The target is a type II toxin-antitoxin system RelE/ParE family toxin from Verrucomicrobiaceae.

Target sequence: MLPSASLGKPPRPAWRRSLEDETGPPLPRALCDADDAKRWYDHCDEGLGSEFLRSVDECLGRIRRDPGRYRLFKPPYRKTLLRRFPYQVVYEERGESIWVLAVFHSSRDPKQLANRMR

Starting minibinder sequence: QPLPKINLVFNVYSEDDLEKAFNVAKELIEGSKEKKAYSVSIFVKVPKGSKKKKRLEKLAKEKKKYLEKLAQ

A model of the two together, with the target as the first chain:
């Protein structure tokens, strides 16, 4: 369940300005996504943004321990859900690290996310 | 075999963006139960050749160094 139904979806992330002007593939923006969500939840309730980030960290820990466990979103990208928040994490293994590509609200339009990952 | 690191990535368009990215990355690293879980990549996205770009790149480098120390 969402922490506050009265506040709606988090606002559009700042990264959109750069993507509109670039011709190459988009860079990973998951940290910007997480910051936008954190600020949104802090506005809903004091300390809730920190709880959101702890949930992100917990999810990233699960991914680190078994990167191949979770569902392919669009090969080679995988996704999984946060436990307490209606957000998904999209990631990819690149060499010896995991690149977190997006942290997005589950109700967001998949076409817009796919365009970021071209 | 060590576990893979999570690469924290932020595109920085201004000093305000850098401060937000730094604070979020710092909180993730500090709150993590797993040491050495994170690495950091910061990409500065401002017009080439400006004094603003040079200043922002210097600040980003300093903050990246701090975050990497914090993450070890």
């Amino acid at each position: 369940m969402l922490p506050s139904a009265s506040l709606g979806k988090p606002p559009r992330p700042a990264w959109r300005r750069s993507l509109e002007d670039e011709t190459g593939p988009p860079l990973p923006r998951a940290l910007c996504d997480a910051d936008d969500a954190k600020r949104w939840y802090d506005h809903c309730d004091e300390g809730l943004g920190s709880e959101f980030l702890r949930s992100v960290d917990e999810c990233l820990g699960r991914i680190r321990r078994d990167p191949g466990r979770y569902r392919l979103f669009k090969p080679p990208y995988r996704k999984t859900l946060l436990r307490r928040f209606p957000y998904q994490v999209v990631y990819e293994e690149r060499g010896e690290s995991i690149w977190v590509l997006a942290v997005f609200h589950s109700s967001r339009d998949p076409k817009q996310l796919a365009n970021r990952m071209r | 075999q060590p576990l893979p690191k999570i690469n924290l990535v932020f595109n920085v368009y201004s000093e305000d963006d850098l401060e937000k990215a730094f604070n979020v990355a710092k909180e993730l690293i500090e709150g993590s139960k797993e040491k050495k879980a994170y690495s950091v990549s910061i990409f500065v996205k401002v017009p080439k050749g400006s004094k603003k770009k040079k200043r922002l790149e210097k600040l980003a480098k300093e903050k990246k160094k701090y975050l990497e120390k914090l993450a070890q």

All structures and binding effects here are model predictions, and experiments might show otherwise.

The first variant changes the binder's Asn7 to Phe and Lys53 to Arg. Asn7, in the first strand, pairs its backbone with the target's Ile98 and rests on Trp99, while Lys53 makes no lasting contact. The predicted outcome is a gain of affinity, and both mutations are kept. Phe7 lies against the target's Ser97 and Trp99, and binder residues 7 and 9 now hydrogen-bond to the backbone of target Val100. Arg53 stays clear, so the aromatic packing and longer strand pairing are the likelier cause.

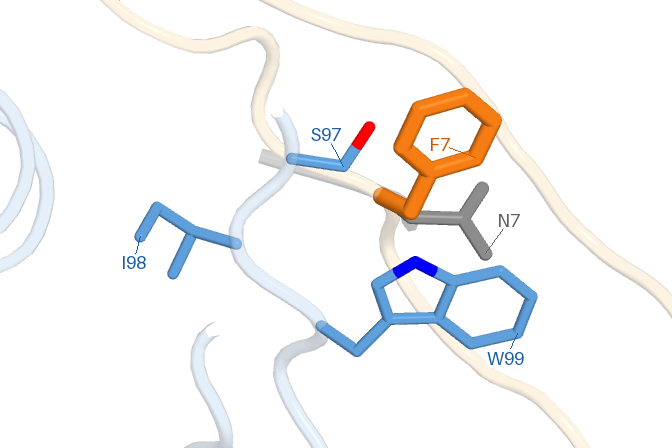
Asn7 to Phe, with the old side chain gray, the new one orange, and the target's Ser97, Ile98 and Trp99 blue. Each close-up shows one of several predicted models, with close polar atoms joined by dashes; the text follows the consensus of the predictions, so the two can differ.

Next, Phe7 reverts to Asn, and Leu28, a first-helix residue touching the target's Leu53, Val56 and Asp57, becomes Ile. With these introduced, predicted affinity holds about steady, and neither is adopted. Asn7 keeps its backbone bonds, but binder Val9 loses the target's Val100 and Leu101. Ile28 retains Leu53 and bonds to target Arg54 through the backbone. A loss and a gain may be cancelling.

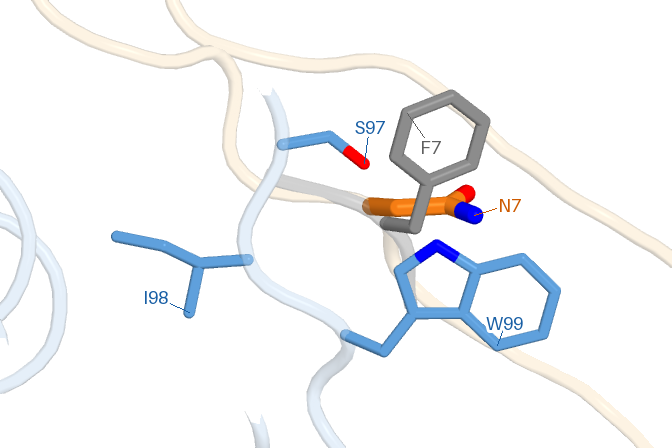
Phe7 to Asn, beside the target's Ser97, Ile98 and Trp99.

Leu3 to Gln comes with Phe43 to Ile. Leu3 lies along the target's Arg64 and Arg65, and Phe43, in the second strand, contacts its Pro25 and Trp99. Computed affinity turns out lower. Gln3 hydrogen-bonds to Arg64 but leaves Arg65, and Ile43 loses both partners. One polar bond probably cannot replace this much nonpolar contact.

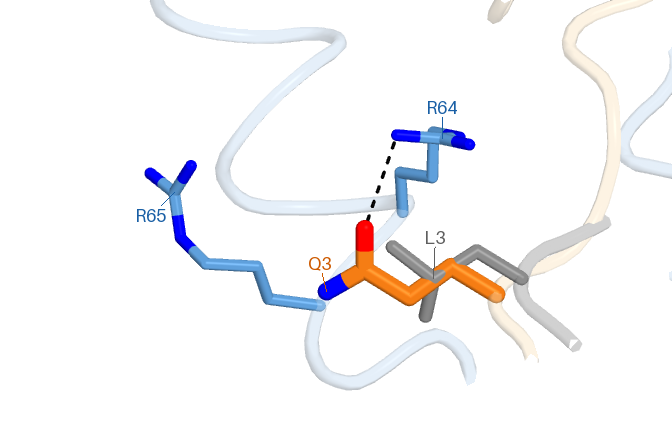
Leu3 to Gln, beside the target's Arg64 and Arg65.

Another variant combines Val9 to Leu with Tyr38 to Phe. Val9 sits against the target's Trp99, Val100 and Leu101, while Tyr38 covers its Leu60 and hydrogen-bonds to Asp57. Relative to the best design so far, the variant is predicted to bind worse. Leu9 touches only Trp99, and Phe38, lacking a hydroxyl, loses Asp57. Either could matter, since valine suits a strand better than leucine does and the hydroxyl served a charged partner.

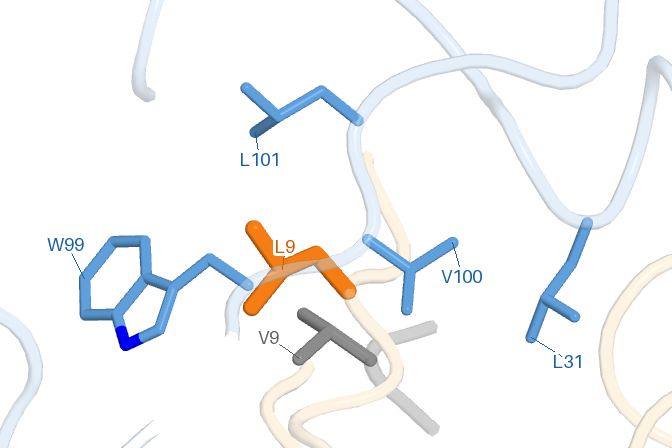
Val9 to Leu, among the target's Leu31, Trp99, Val100 and Leu101.

Two changes are then made to the binder: Leu8 to Tyr and Asn23 to Ser. Leu8 contacts the target's Val100, and Asn23 only grazes its Asp35. The modelled outcome for binding is a steep decline. Tyr8 reaches the target's Leu31 and Leu60 instead, and neighboring Val9 comes away from Val100. Ser23 remains peripheral, which suggests that the bulky ring is disturbing the strand pairing.

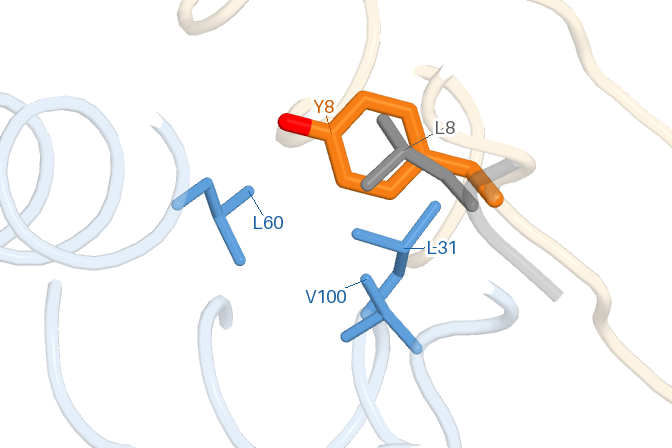
Leu8 to Tyr, among the target's Leu31, Leu60 and Val100.

Glu27 to Lys is paired with Tyr38 to Asp. Glu27 forms a salt bridge with the target's Lys38, hydrogen-bonds to Ser50 and touches Leu53; Tyr38 engages target Asp57 and Leu60. The predicted outcome is a large loss of affinity. The binder cannot be placed reliably, so its new contacts are unknown. In the earlier arrangement, each mutation would set a charge beside a like charge, a plausible cause.

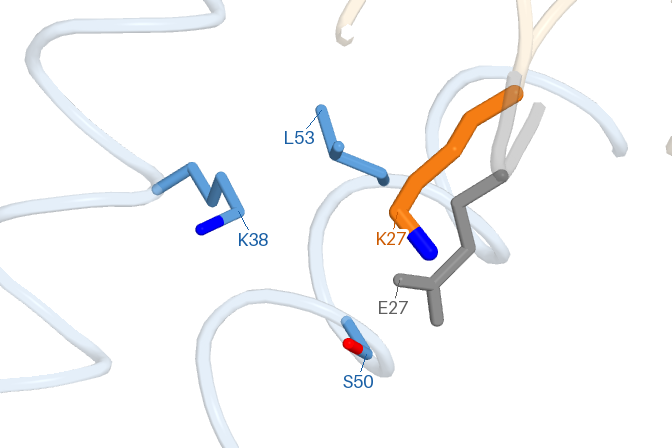
Glu27 to Lys, near the target's Lys38, Ser50 and Leu53.

The next mutations are Pro4 to Ala and Lys20 to His. Pro4 nestles against the target's Arg64, Ser97 and Ile98, while Lys20 touches its Cys32 and Asp35 and forms a salt bridge with Asp36. With these introduced, predicted affinity falls sharply. Ala4 keeps a backbone bond to Arg64 but packs only against Ile98, and His20 has just a hydrogen bond to Asp35. Losing proline's rigidity and lysine's charge may both contribute.

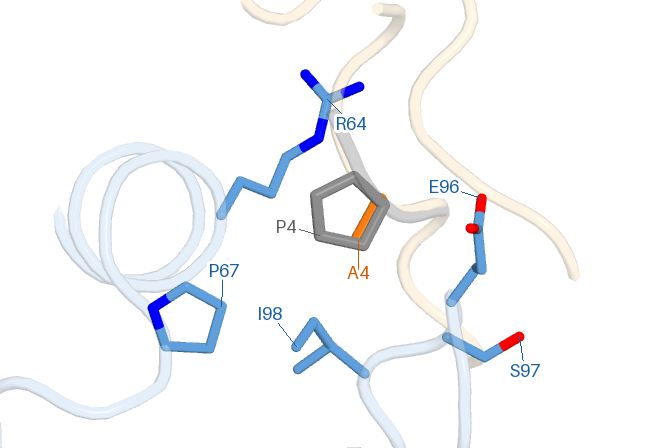
Pro4 to Ala, near the target's Arg64, Ser97 and Ile98.

Leu28 to Ile returns, now with Glu34 to Asp. Leu28 touches the target's Leu53, Val56 and Asp57, and Glu34, in a loop, forms salt bridges with its Arg64 and Arg65. Computed affinity turns out higher, and both mutations are carried forward. Ile28 keeps only Leu53, and Asp34 only Arg64. These reduced contacts do not explain the gain; the more compact side chains may let the binder seat better overall.

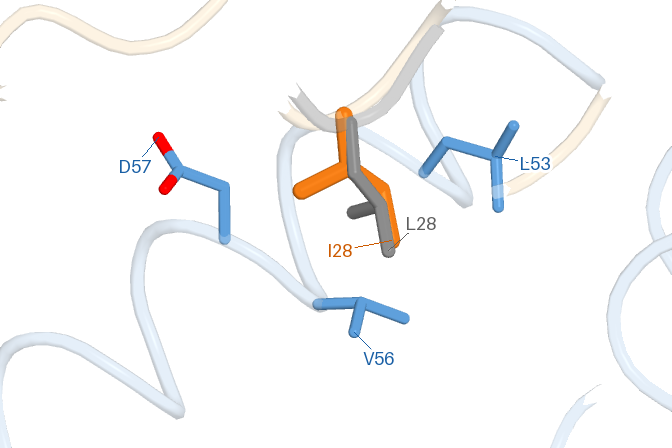
Leu28 to Ile, beside the target's Leu53, Val56 and Asp57.

Asn11 to Met is tested with Tyr13 to Asn. In the best design so far, Asn11 hydrogen-bonds to the backbone of the target's Pro28 and Arg29, and Tyr13 leans on Arg29. The variant is predicted to bind worse. Met11 trades those bonds for contact with target Leu27, and Asn13 finds no stable partner. This end of the strand seems to benefit from polar anchoring and a ring against the arginine.

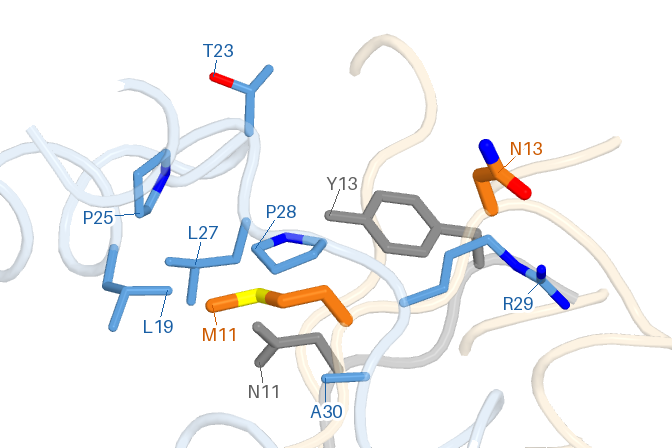
Asn11 to Met and Tyr13 to Asn, near the target's Leu27, Pro28 and Arg29.

The first helix then receives Lys20 to Arg and Ala21 to Ser. Lys20 pairs with the target's Asp36 and touches Asp35, close to the positive Arg29, while Ala21 brushes its Cys32. The modelled outcome for binding is essentially no change, and neither mutation is kept. Arg20 bridges both aspartates but approaches target Arg39, and Ser21 meets target Leu31. Binder Val9 loses its backbone bonds, perhaps offsetting the added attraction.

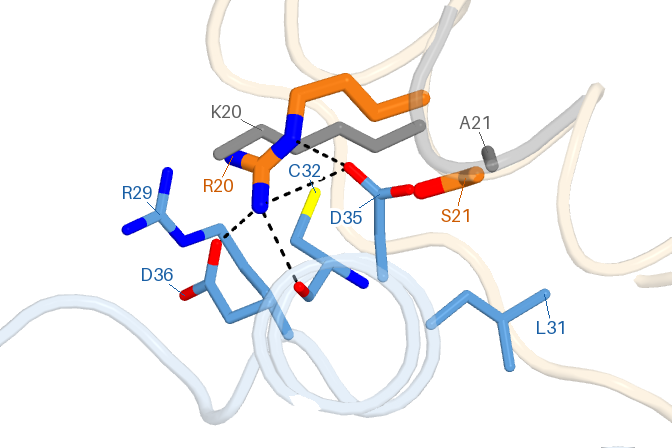
Lys20 to Arg and Ala21 to Ser, near the target's Leu31, Cys32, Asp35 and Asp36.

Val12 to Ile and Lys33 to Glu alter residues that only skim the target, at its Cys32 and Asp57 respectively. The prediction is no real change in affinity, so the best design so far stands. Both replacements remain just as marginal, which probably explains why even a charge reversal is tolerated.

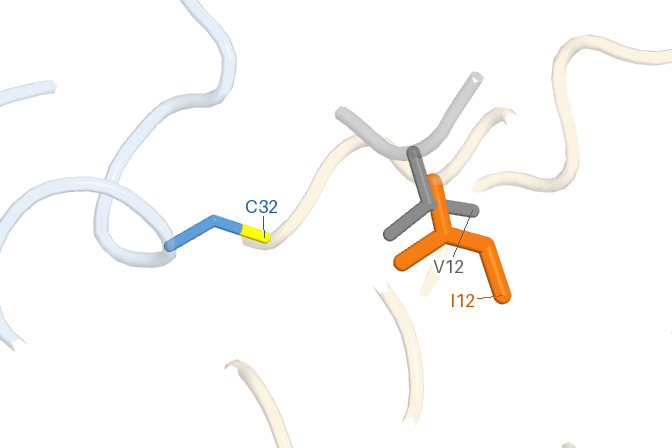
Val12 to Ile, beside the target's Cys32.

Leu3 to Phe accompanies Val9 to Arg. Leu3 rests on the target's Arg64 and Arg65, while Val9 now bonds to the backbone of its Leu31 and Val100 and packs against Trp99, Val100 and Leu101. With these introduced, predicted affinity drops steeply. Phe3 preserves both contacts, but Arg9 retains only Trp99, and binder Asn11 loses its bonds to target Pro28 and Arg29. A long, charged side chain likely fits this nonpolar site poorly.

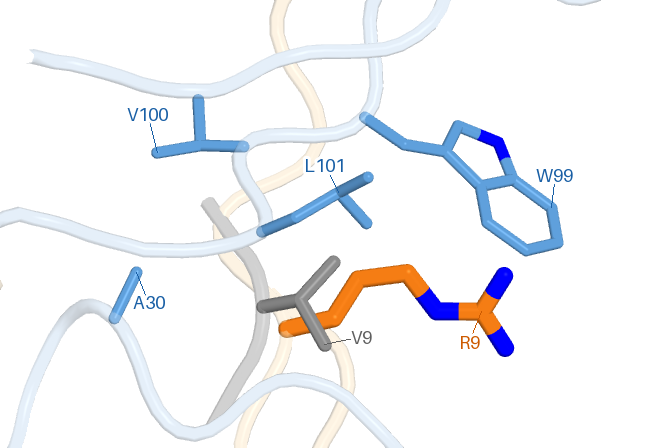
Val9 to Arg, among the target's Ala30, Trp99, Val100 and Leu101.

Leu3 to Gln appears again, this time with Phe7 to Leu. Leu3 contacts the two target arginines, and Phe7 covers the target's Ser97 and Trp99 while pairing with Ile98 and Val100. Computed affinity turns out lower. Gln3 keeps both arginines and adds a hydrogen bond, whereas Leu7 loses Ser97 and the bond to Val100. The ring may support the strand better, although Gln3, present in both of its variants' declines, could share responsibility.

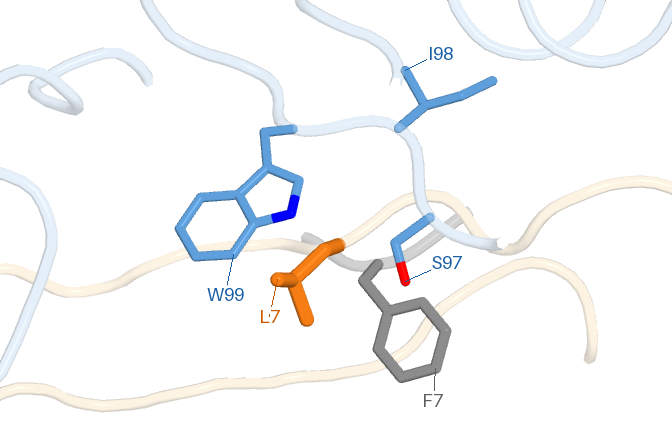
Phe7 to Leu, beside the target's Ser97, Ile98 and Trp99.

Ala21 to Phe and Ile28 to Tyr put rings on the first helix, where Ala21 grazes the target's Cys32 and Ile28 touches its Leu53. Against the best design so far, the variant is expected to bind far worse. No dependable binding arrangement emerges. Crowding between the helix and the target is a reasonable guess, but either ring could cause it.

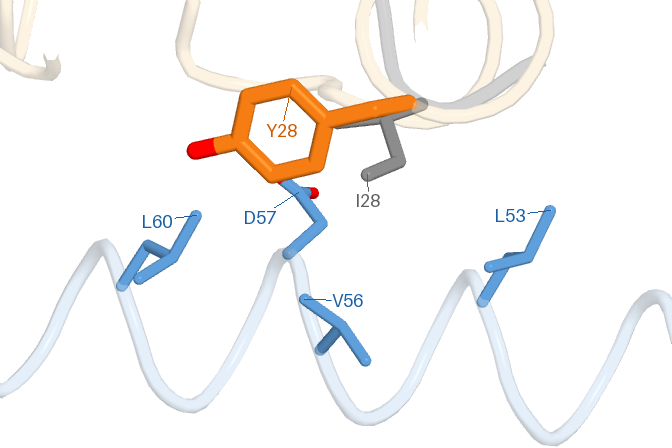
Ile28 to Tyr, laid onto the earlier design's pose near the target's Leu53, Val56, Asp57 and Leu60.

The binder next takes Leu8 to Phe and Ile28 to His. Leu8 lies against the target's Leu31 and Val100, and Ile28 against its Leu53. The modelled outcome for binding is a large decline. Phe8 adds target Leu60, His28 shifts to target Val56 and Asp57, and binder Val9 loses its backbone bond to Leu31. As with tyrosine at either position, the rings seem too bulky for the strand to stay fully seated.

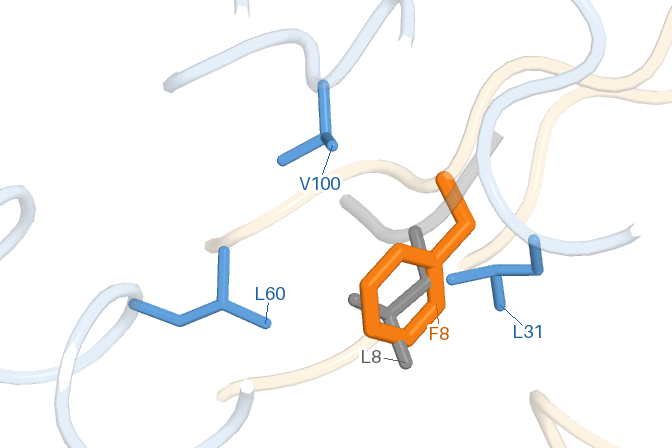
Leu8 to Phe, among the target's Leu31, Leu60 and Val100.

Tyr13 to Gly is combined with Asn23 to Arg. Tyr13 contacts the target's Arg29, while Asn23 hardly reaches its Asp35 and Arg39. The predicted outcome is a loss of affinity. Arg23 gains a salt bridge to Asp35 but sits near the like charge of Arg39. Gly13 makes no lasting contact, and backbone bonds from binder Val9 and Asn11 disappear, suggesting that the tyrosine helps steady the strand's end.

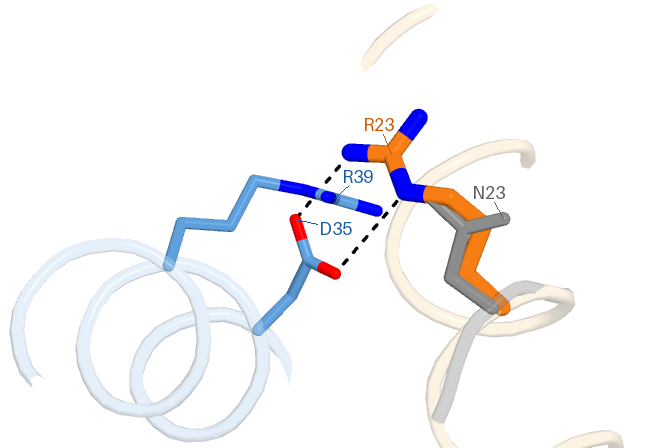
Asn23 to Arg, beside the target's Asp35 and Arg39.

Leu3 to Ile comes with Asn23 to Glu. Leu3 spans the target's Arg64 and Arg65, and Asn23 lies at the fringe of its Asp35 and Arg39. With these introduced, predicted affinity falls. Ile3 holds only Arg64, binder Lys5 loses a backbone bond to target Glu96, and Glu23 has no stable partner. Isoleucine's branching close to the backbone may unsettle the binder's N-terminal segment.

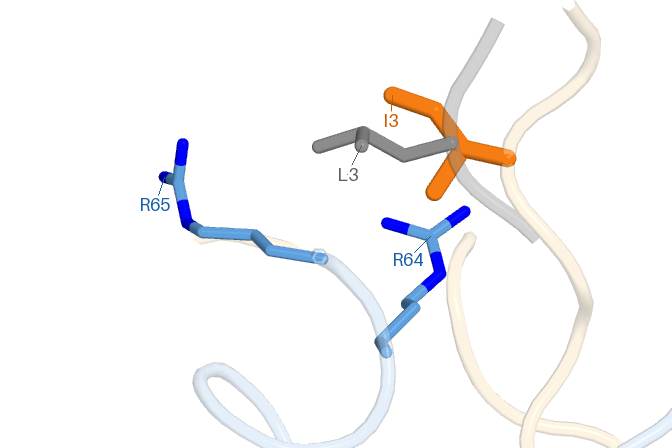
Leu3 to Ile, beside the target's Arg64 and Arg65.

Pro4 to Ala is joined by Lys33 to Glu. Pro4 fits against the target's Arg64, Ser97 and Ile98, and Lys33 just brushes its Asp57. Computed affinity turns out lower. Ala4 loses its packing against Arg64, and farther along the strand, binder Val9 and Asn11 each lose a backbone bond. Glu33 remains peripheral and was tolerated earlier, so the missing proline is the likelier cause.

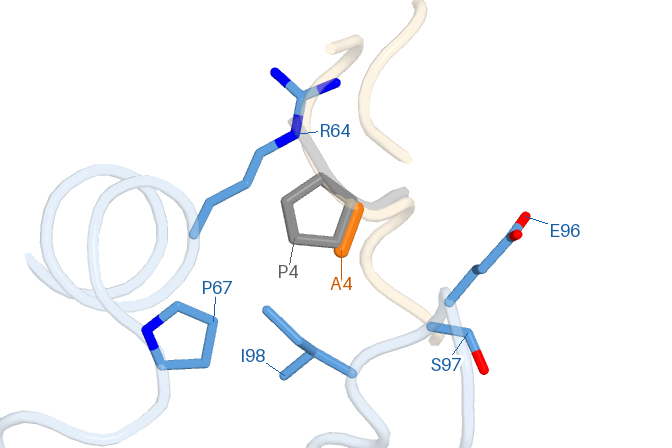
Pro4 to Ala, near the target's Arg64, Glu96, Ser97 and Ile98.

The best design overall carries Asn7 to Phe, Leu28 to Ile, Glu34 to Asp and Lys53 to Arg. It is predicted to bind far better than the starting design, with a confidently modelled interface.

Final sequence: QPLPKIFLVFNVYSEDDLEKAFNVAKEIIEGSKDKKAYSVSIFVKVPKGSKKRKRLEKLAKEKKKYLEKLAQ

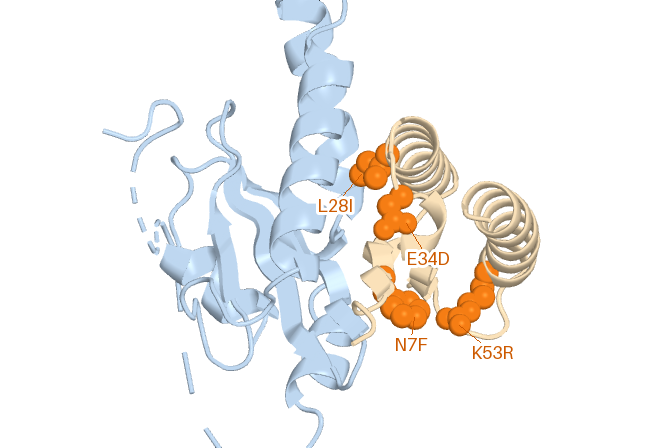
The final complex, with the target pale blue, the binder pale orange, and the side chains that differ from the start as orange spheres.

The predictions favor a binder whose first strand pairs with the target's Glu96 to Val100 and continues alongside its Arg29 and Leu31. On that strand they favor an aromatic ring at position 7 against target Trp99, compact nonpolar residues at 8 and 9, and asparagine at 11 for backbone hydrogen bonds. Leu3 and Pro4 lead into the strand beside target Arg64, and Tyr13 follows it against target Arg29.

Elsewhere they favor complementary chemistry: a positive side chain at binder position 20 for target Asp36, negative ones at 27 and 34 for target Lys38 and Arg64, and an aliphatic one at 28 for target Leu53. Binder Tyr38 serves target Asp57 and Leu60, and Phe43 adds cover to Trp99. Positions 12 and 33 appear tolerant. Because mutations came in pairs, individual assignments remain inferences, but the predictions argue against rings at 8 or 28, longer side chains at 9, removal of Pro4, and like charges facing each other at the main contacts.